Mutations in a minibinder directed at a Mytilus C1q domain-containing protein

The binder covers a surface of strands and adjoining loops on its target, a C1q domain-containing protein from the mussel Mytilus. All structures and effects on binding described here come from computation, and none has been measured.

Target sequence, possibly one domain of the protein: MKCMHISEIQTQKKSPLFYVELSGNRQLQKNSIVKFDTQFIDEGNNFNTGDGIFVAPTSGVYLFSWTIQTYSSKTVQTELRVDNIVRGKHLMNLGSAGYFATTRNVFCAVNKGDHVWIQTDNHYADNYFQDLSGGVRSSFMGIFIQEH

Starting binder, 93 residues: GMSIKKATALQRLQVHELVSGVGDEDVLYMGARLIRVVIDNFKNREKYKSAEEFTRAVLDETKKLYDATSDPNVKKLLSGFIEFLEALAEAAR

Predicted starting complex, target first:
Amino acid sequence: MKCMHISEIQTQKKSPLFYVELSGNRQLQKNSIVKFDTQFIDEGNNFNTGDGIFVAPTSGVYLFSWTIQTYSSKTVQTELRVDNIVRGKHLMNLGSAGYFATTRNVFCAVNKGDHVWIQTDNHYADNYFQDLSGGVRSSFMGIFIQEH
Amino acid sequence: GMSIKKATALQRLQVHELVSGVGDEDVLYMGARLIRVVIDNFKNREKYKSAEEFTRAVLDETKKLYDATSDPNVKKLLSGFIEFLEALAEAAR
Repeated sequence: MKCMHISEIQTQKKSPLFYVELSGNRQLQKNSIVKFDTQFIDEGNNFNTGDGIFVAPTSGVYLFSWTIQTYSSKTVQTELRVDNIVRGKHLMNLGSAGYFATTRNVFCAVNKGDHVWIQTDNHYADNYFQDLSGGVRSSFMGIFIQEH
Repeated sequence: GMSIKKATALQRLQVHELVSGVGDEDVLYMGARLIRVVIDNFKNREKYKSAEEFTRAVLDETKKLYDATSDPNVKKLLSGFIEFLEALAEAAR
């Protein structure tokens, strides 16, 4: 009978999963971190709602998904950064239909200790996030898929 | 293996995909309600023995929402999520 190695035990317990939302209407300048402030899920306590940053507790492939809720006639453009490198962009094409939500999904190889966040990019000077009260909010989700 | 953590992530991802590009307020309200159903079941996941059992619990609640609404656009959202959950439950078997 083999004893489990301590790193094997730690790997079994490290299955990062977070889901956070942005409350209230926000208007952010370009190159601003989106500080998702409402935490529904954070397995492992890896997401800091104070600064909007996820710190990867283990290396591997992650799926990151973010939804931007806005209002027609407003502008918003965001990007996913992993250790300050752009790994995905979210472009909004707005119609005239009032409230509007779109979702972007990105698979990323991430290293332990990498900082991951959503920010407005350098395209629009003003980026508007709409909270449809009782409706879909802007959100950010991450899940660990597999080791490298 | 399909874990409950993976199933809950796929379910939330699907709700966000189904409401993506949608401007109808009532559909967006139901989308948020579905997210809460998935989250609440995940927070109580200890009562489920498998990802299949977890997924079927979300499916049952979604079917009740389908039966309770008459709005055809909301029914279309719910119908799409029901079809997804049925497929996910089979995959998780």

The first helix of the binder crosses target Leu17, Tyr19, Met141 and Ile143, and the loop after it follows target Ala101 and Thr103. The second helix runs from target Tyr99, Leu132 and Val136 to Phe40, Ile41 and Glu43. Each step mutates the running best, initially the starting binder, and is compared with it. Mutations always refer to the binder.

Step 1. The mutations p.Gly23Phe and p.Arg36Lys have a negative predicted effect. In the loop, Phe23 reaches target Ser96, Gly98 and Phe100, where glycine only grazed Tyr99. In the second helix, Lys36 gives up arginine's salt bridge to target Glu21 and its contact with Phe40. These losses may outweigh the new aromatic contacts, even though arginine lay near the like charge of target Arg137.

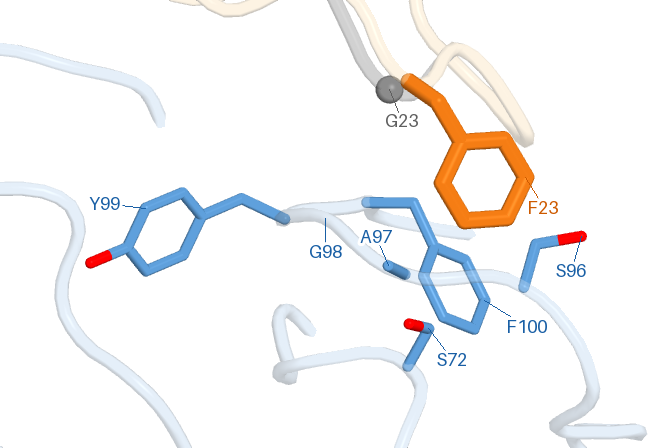
The p.Gly23Phe site with target Ser96 to Phe100; close-ups show the old side chain in gray, the new one in orange and target residues in blue. Only one of the repeated predictions is pictured each time, with dashes for its possible hydrogen bonds; the description keeps to bonds found in a majority of the models.

Step 2. For p.Ile35Val with p.Lys43Ser, the predicted effect is strongly negative. Both lie in the second helix. Val35 still meets target Tyr19, while Ser43 loses lysine's light touch on target Phe40. Such small contact changes do not explain the size of the drop, although both new residues favor a helix less than the old ones.

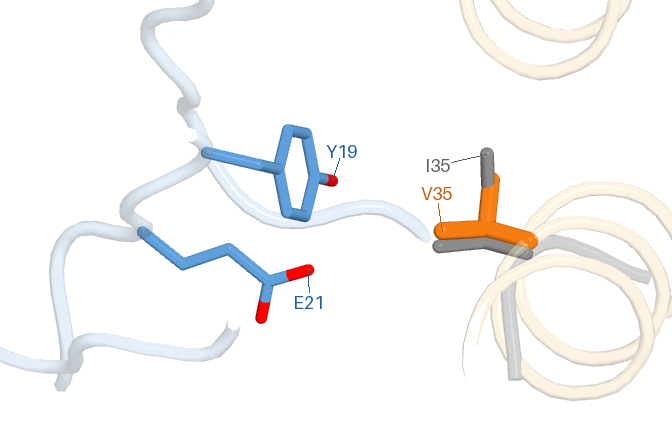
The p.Ile35Val site with target Tyr19 and Glu21.

Step 3. Combining p.Val19Phe with p.Ala32Asp gives a large negative predicted effect, and the binder can no longer be placed reliably. Val19, at the end of the first helix, lay just within reach of target Ala101 and Val136, and Ala32 sat against target Gly135 and Val136. A bulky ring or a buried carboxylate could each disrupt this close approach.

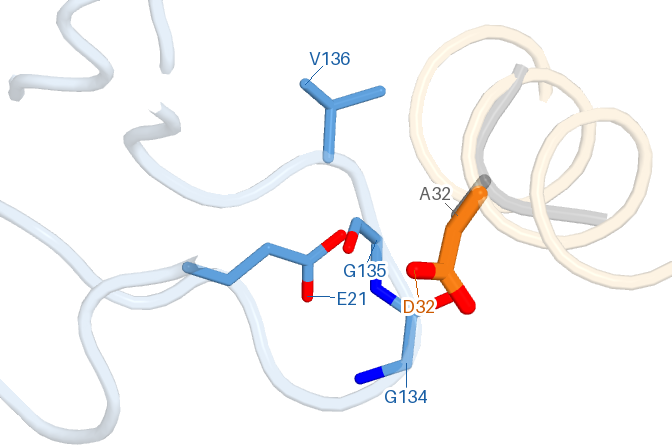
The p.Ala32Asp site with target Glu21 and Gly134 to Val136, the variant overlaid on the earlier design's pose.

Step 4. With p.Ile39Val and p.Lys43Ala, the predicted effect is negative by a wide margin. Val39 keeps target Tyr19 and Phe40 as neighbors, but Ala43 no longer reaches Phe40. In the first helix, Leu13 parts from target Met141, and His16 stops resting against Tyr19. The shorter side chains may loosen the fit; the loss of Lys43, shared with step 2, is suspect but not isolated.

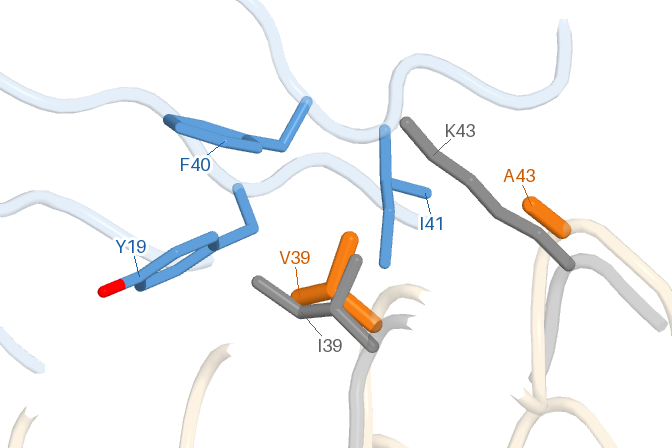
The p.Ile39Val and p.Lys43Ala sites with target Tyr19, Phe40 and Ile41.

Step 5. The pair p.Ile35Ala and p.Phe42Gln has a strongly negative predicted effect, leaving no dependable model of the complex. Ile35 lay against target Tyr19, and Phe42 covered target Leu17, Ile41 and Glu43. Both mutations strip nonpolar surface from the second helix, which plausibly weakens its hold on this largely hydrophobic patch.

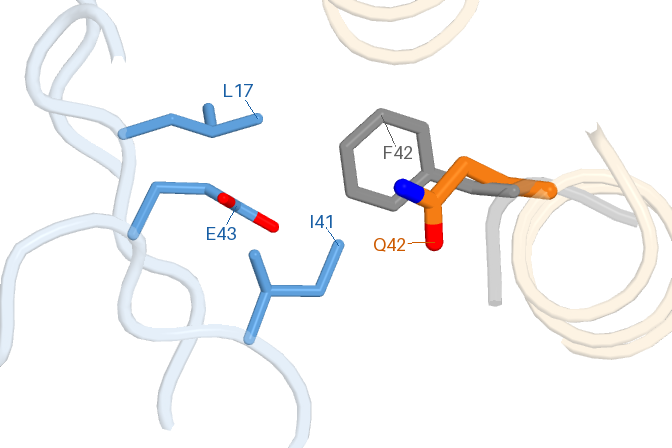
The p.Phe42Gln site with target Leu17, Ile41 and Glu43.

Step 6. When p.Arg12Glu and p.Glu17Ile enter the first helix, the predicted effect is strongly positive. Glu12 keeps target Tyr19 but, like binder Leu13, loses Met141. Ile17 only brushes target Asn105, to which glutamate was hydrogen bonded. The contacts therefore do not explain the gain; removing a long cation or a partly buried acid might help. Both mutations pass into the running best.

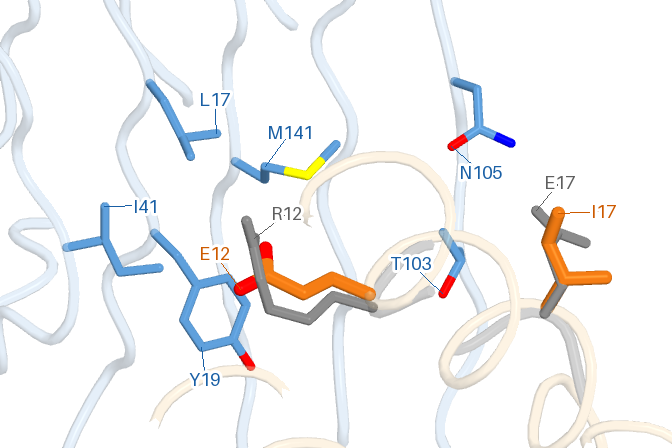
The p.Arg12Glu and p.Glu17Ile sites with target Leu17, Tyr19, Ile41, Thr103, Asn105 and Met141.

Step 7. The loop mutations p.Ser20Asp and p.Gly23Asn produce a large negative predicted effect. Asp20 loses serine's slight contact with target Ala101 to Thr103, while Asn23 hydrogen bonds to the backbone of target Ala97 and Tyr99. The binder also moves, and Lys5 leaves target Ser15, Leu17 and Glu43. New loop contacts may thus come at the expense of the far end of the interface.

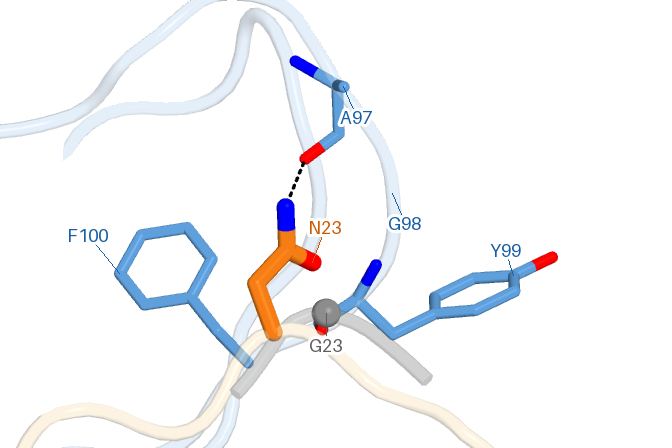
The p.Gly23Asn site with target Ala97 to Phe100.

Step 8. For p.Val19Ala together with p.Ser20Asn, the predicted effect is sharply negative, and the binding position becomes uncertain. The original residues made only glancing contacts, Val19 with target Ala101 and Val136, and Ser20 with target Ala101 to Thr103. Their role may be to shape the turn out of the first helix.

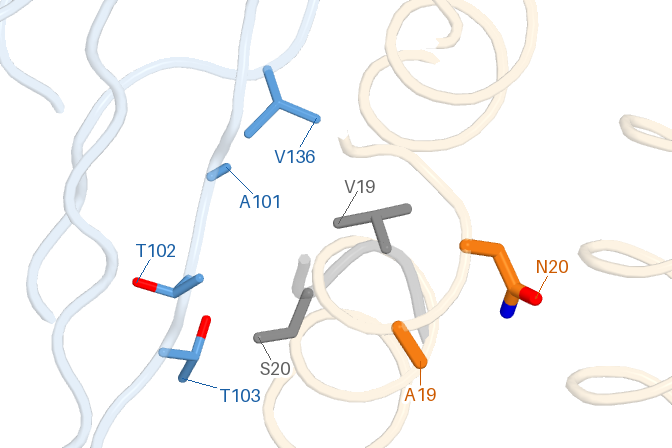
The p.Ser20Asn and p.Val19Ala sites with target Ala101 to Thr103 and Val136, the variant overlaid on the earlier design's pose.

Step 9. Pairing p.Val19Ala with p.Phe42Trp has a strongly negative predicted effect, again without a trustworthy placement. Tryptophan may be too large for the space phenylalanine fills over target Leu17, Ile41 and Glu43. However, Ala19 also appears in step 8, so losing valine could be sufficient.

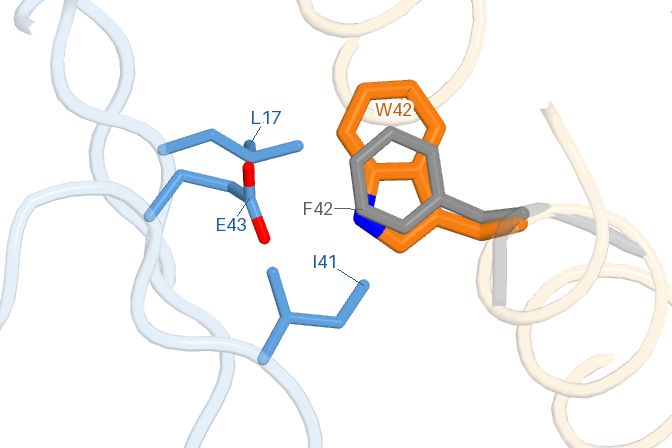
The p.Phe42Trp site with target Leu17, Ile41 and Glu43, the variant overlaid on the earlier design's pose.

Step 10. Introducing p.Lys6Leu and p.Glu12Ile has a large negative predicted effect. Lys6 lay along target Ile143 and Ile145 and hydrogen bonded to the Ile145 backbone. Leucine cannot make that side-chain bond and instead meets target Leu17 and Ile41 as the binder repositions. Ile12 is left away from the target and Lys5 loses its partners, suggesting that the first helix has slipped out of register.

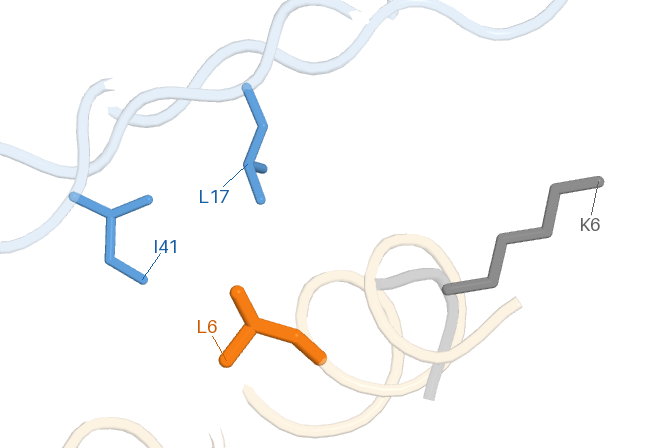
The p.Lys6Leu site with target Leu17 and Ile41, the old binder overlaid on the new pose.

Step 11. With p.Glu12Ile accompanied by p.Asp26Asn, the predicted effect is positive. Ile12 rests against both target Tyr19 and Met141, a nonpolar setting that should suit it, whereas glutamate reached only Tyr19. Position 26, in the second helix, stays clear of the target, though removing its charge may contribute. The contrast with step 10 points to Leu6 as the likely problem there. This variant becomes the running best.

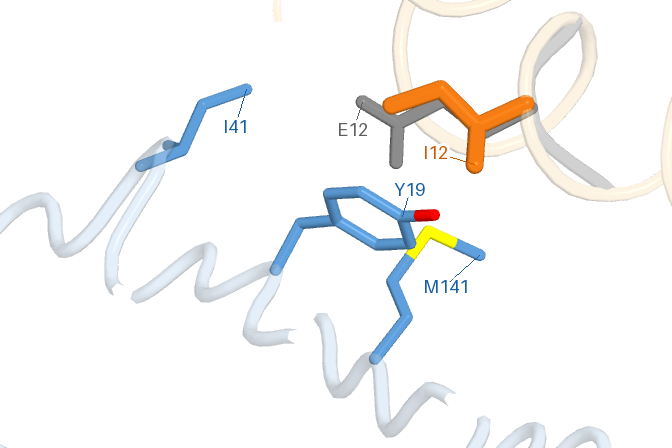
The p.Glu12Ile site with target Tyr19, Ile41 and Met141.

Step 12. On this background, p.Ser20Asp and p.Gly23Asn have an essentially neutral predicted effect, and they are not retained. Asp20 preserves serine's hydrogen bond to the target Thr103 backbone, and Asn23 adds one to the target Ala97 backbone. Binder His16 loses its bonds to target Tyr19 and Thr67, perhaps offsetting this. The same pair was costly in step 7, so its effect depends on the rest of the binder.

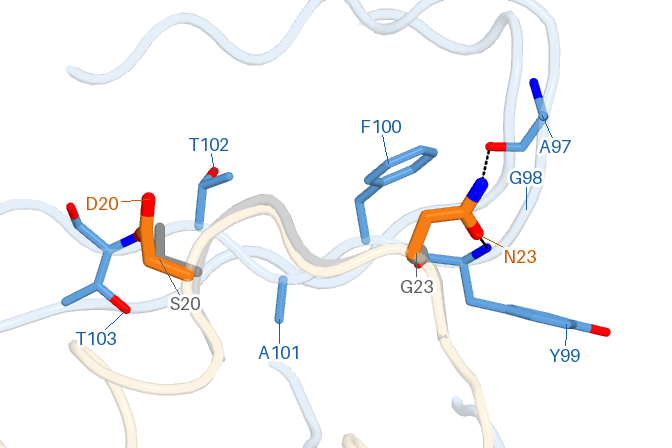
The p.Ser20Asp and p.Gly23Asn sites with target Ala97 to Thr103.

Step 13. The predicted effect of p.His16Asn with p.Phe42Tyr is close to nil, so the running best stands. Asn16 keeps contact with target Thr103 but lacks histidine's hydrogen bonds to target Tyr19, Thr67 and Ser139. Tyr42 retains phenylalanine's contacts and adds a hydrogen bond to target Glu43. A loss and a gain may cancel, or both changes may matter little.

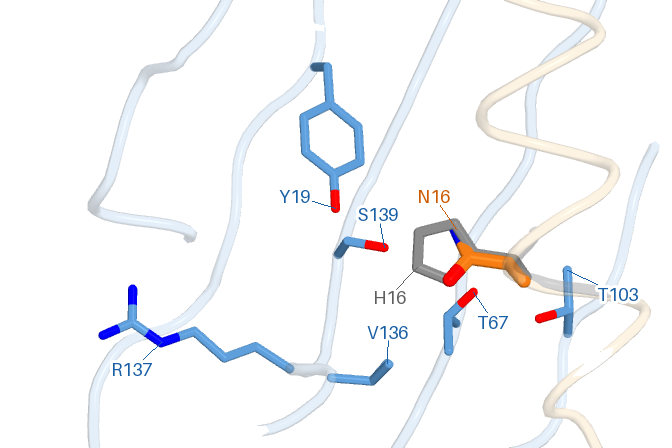
The p.His16Asn site with target Tyr19, Thr67, Thr103, Val136, Arg137 and Ser139.

Step 14. Together, p.Leu28Val and p.Ile35Gln have a negative predicted effect. Leu28 spanned target Tyr99, Leu132 and Val136 and shared a backbone hydrogen bond with Val136; valine keeps only the nonpolar contact with Val136. Gln35 scarcely reaches target Tyr19. Poorer hydrophobic coverage by the second helix is a likely explanation.

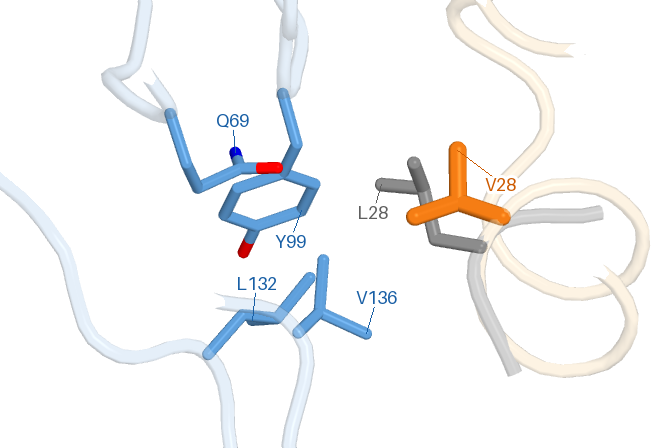
The p.Leu28Val site with target Gln69, Tyr99, Leu132 and Val136.

Step 15. For p.Ile12Asn and p.Gly31Ala, the predicted effect is negligible, and neither is carried forward. Asn12 still lies against target Tyr19 and Met141, and Ala31, like glycine, only skims target Val136. A compact, uncharged side chain may matter more at position 12 than strict hydrophobicity, unless the helix-favoring alanine masks a cost.

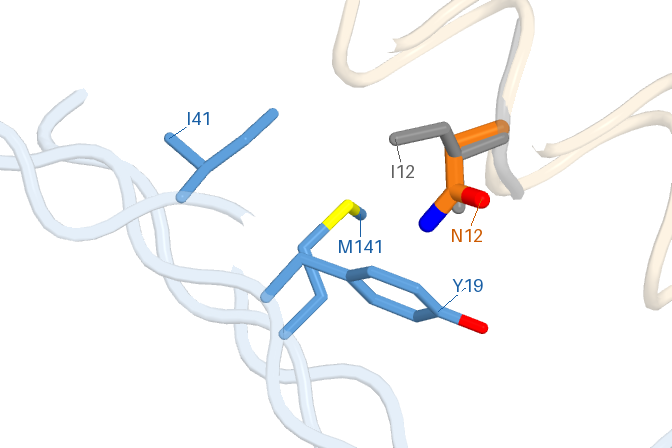
The p.Ile12Asn site with target Tyr19, Ile41 and Met141.

Step 16. The mutations p.Lys6Arg and p.Ile12Arg yield a strongly negative predicted effect. Arg6 keeps the hydrogen bond to the target Ile145 backbone but not lysine's close fit against Ile143 and Ile145. Arg12 touches target Tyr19 without Met141, and binder Thr8 and Ala9 lose target Leu17 and Met141, respectively. The bulky charged groups may unseat the first helix. This would agree with step 6, although neither step isolates Arg12.

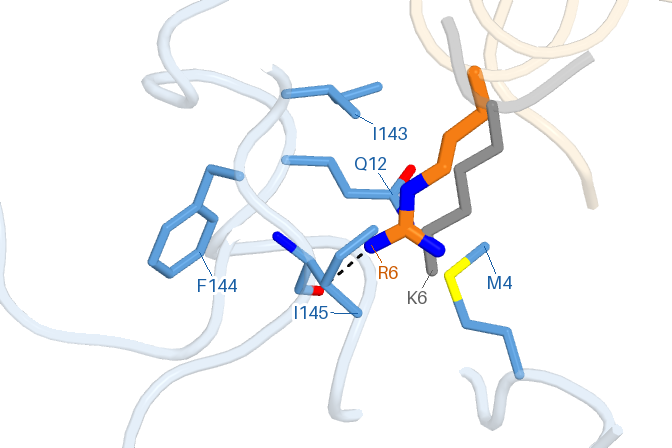
The p.Lys6Arg site with target Met4, Gln12 and Ile143 to Ile145.

The best design overall is that of step 11, which differs from the start by p.Arg12Ile, p.Glu17Ile and p.Asp26Asn. Its predicted gain over the starting binder is large, and its interface is modelled with confidence.

Final sequence: GMSIKKATALQILQVHILVSGVGDENVLYMGARLIRVVIDNFKNREKYKSAEEFTRAVLDETKKLYDATSDPNVKKLLSGFIEFLEALAEAAR

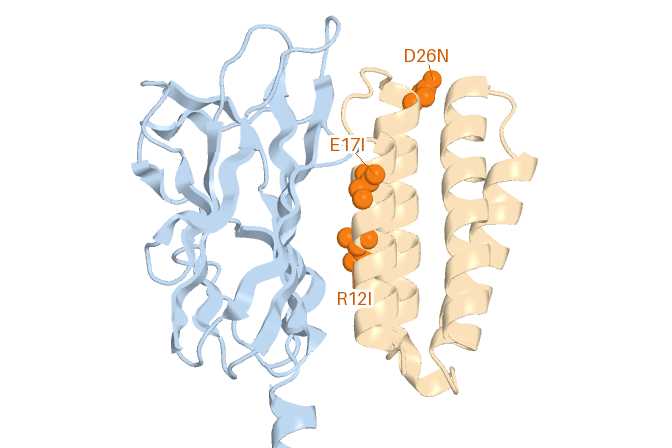
The final complex, with the target in pale blue, the binder in pale orange and side chains that differ from the start as orange spheres.

The predictions favor a binder that covers the target's nonpolar strand residues with closely fitting side chains. These include a compact, uncharged residue at binder position 12 over target Tyr19 and Met141, Ile35 and Ile39 against target Tyr19, and phenylalanine or tyrosine at 42 over target Leu17 and Ile41. Beside target Val136, they favor Val19, Leu28 and a small Ala32. Isoleucine at 17 accompanies the largest gain, though it hardly contacts the target.

Polar groups appear to hold this core in register: binder Lys5 and Lys6 bond to the target backbone at Ser15 and Ile145, Ser20 and Gly21 at Thr103 and Ala101, and Lys43 at Phe40, while Arg36 and Arg45 pair with target Glu21 and Glu43. Binder His16 is well connected but replaceable, at least alongside Tyr42. The predictions disfavor variants that shorten the hydrophobic residues of the second helix, replace Lys6, Val19, Arg36 or Lys43, or place arginine at 12 or aspartate at 32, and extra contacts from position 23 bring no net benefit. Because every step combines mutations, these preferences for individual positions remain inferences.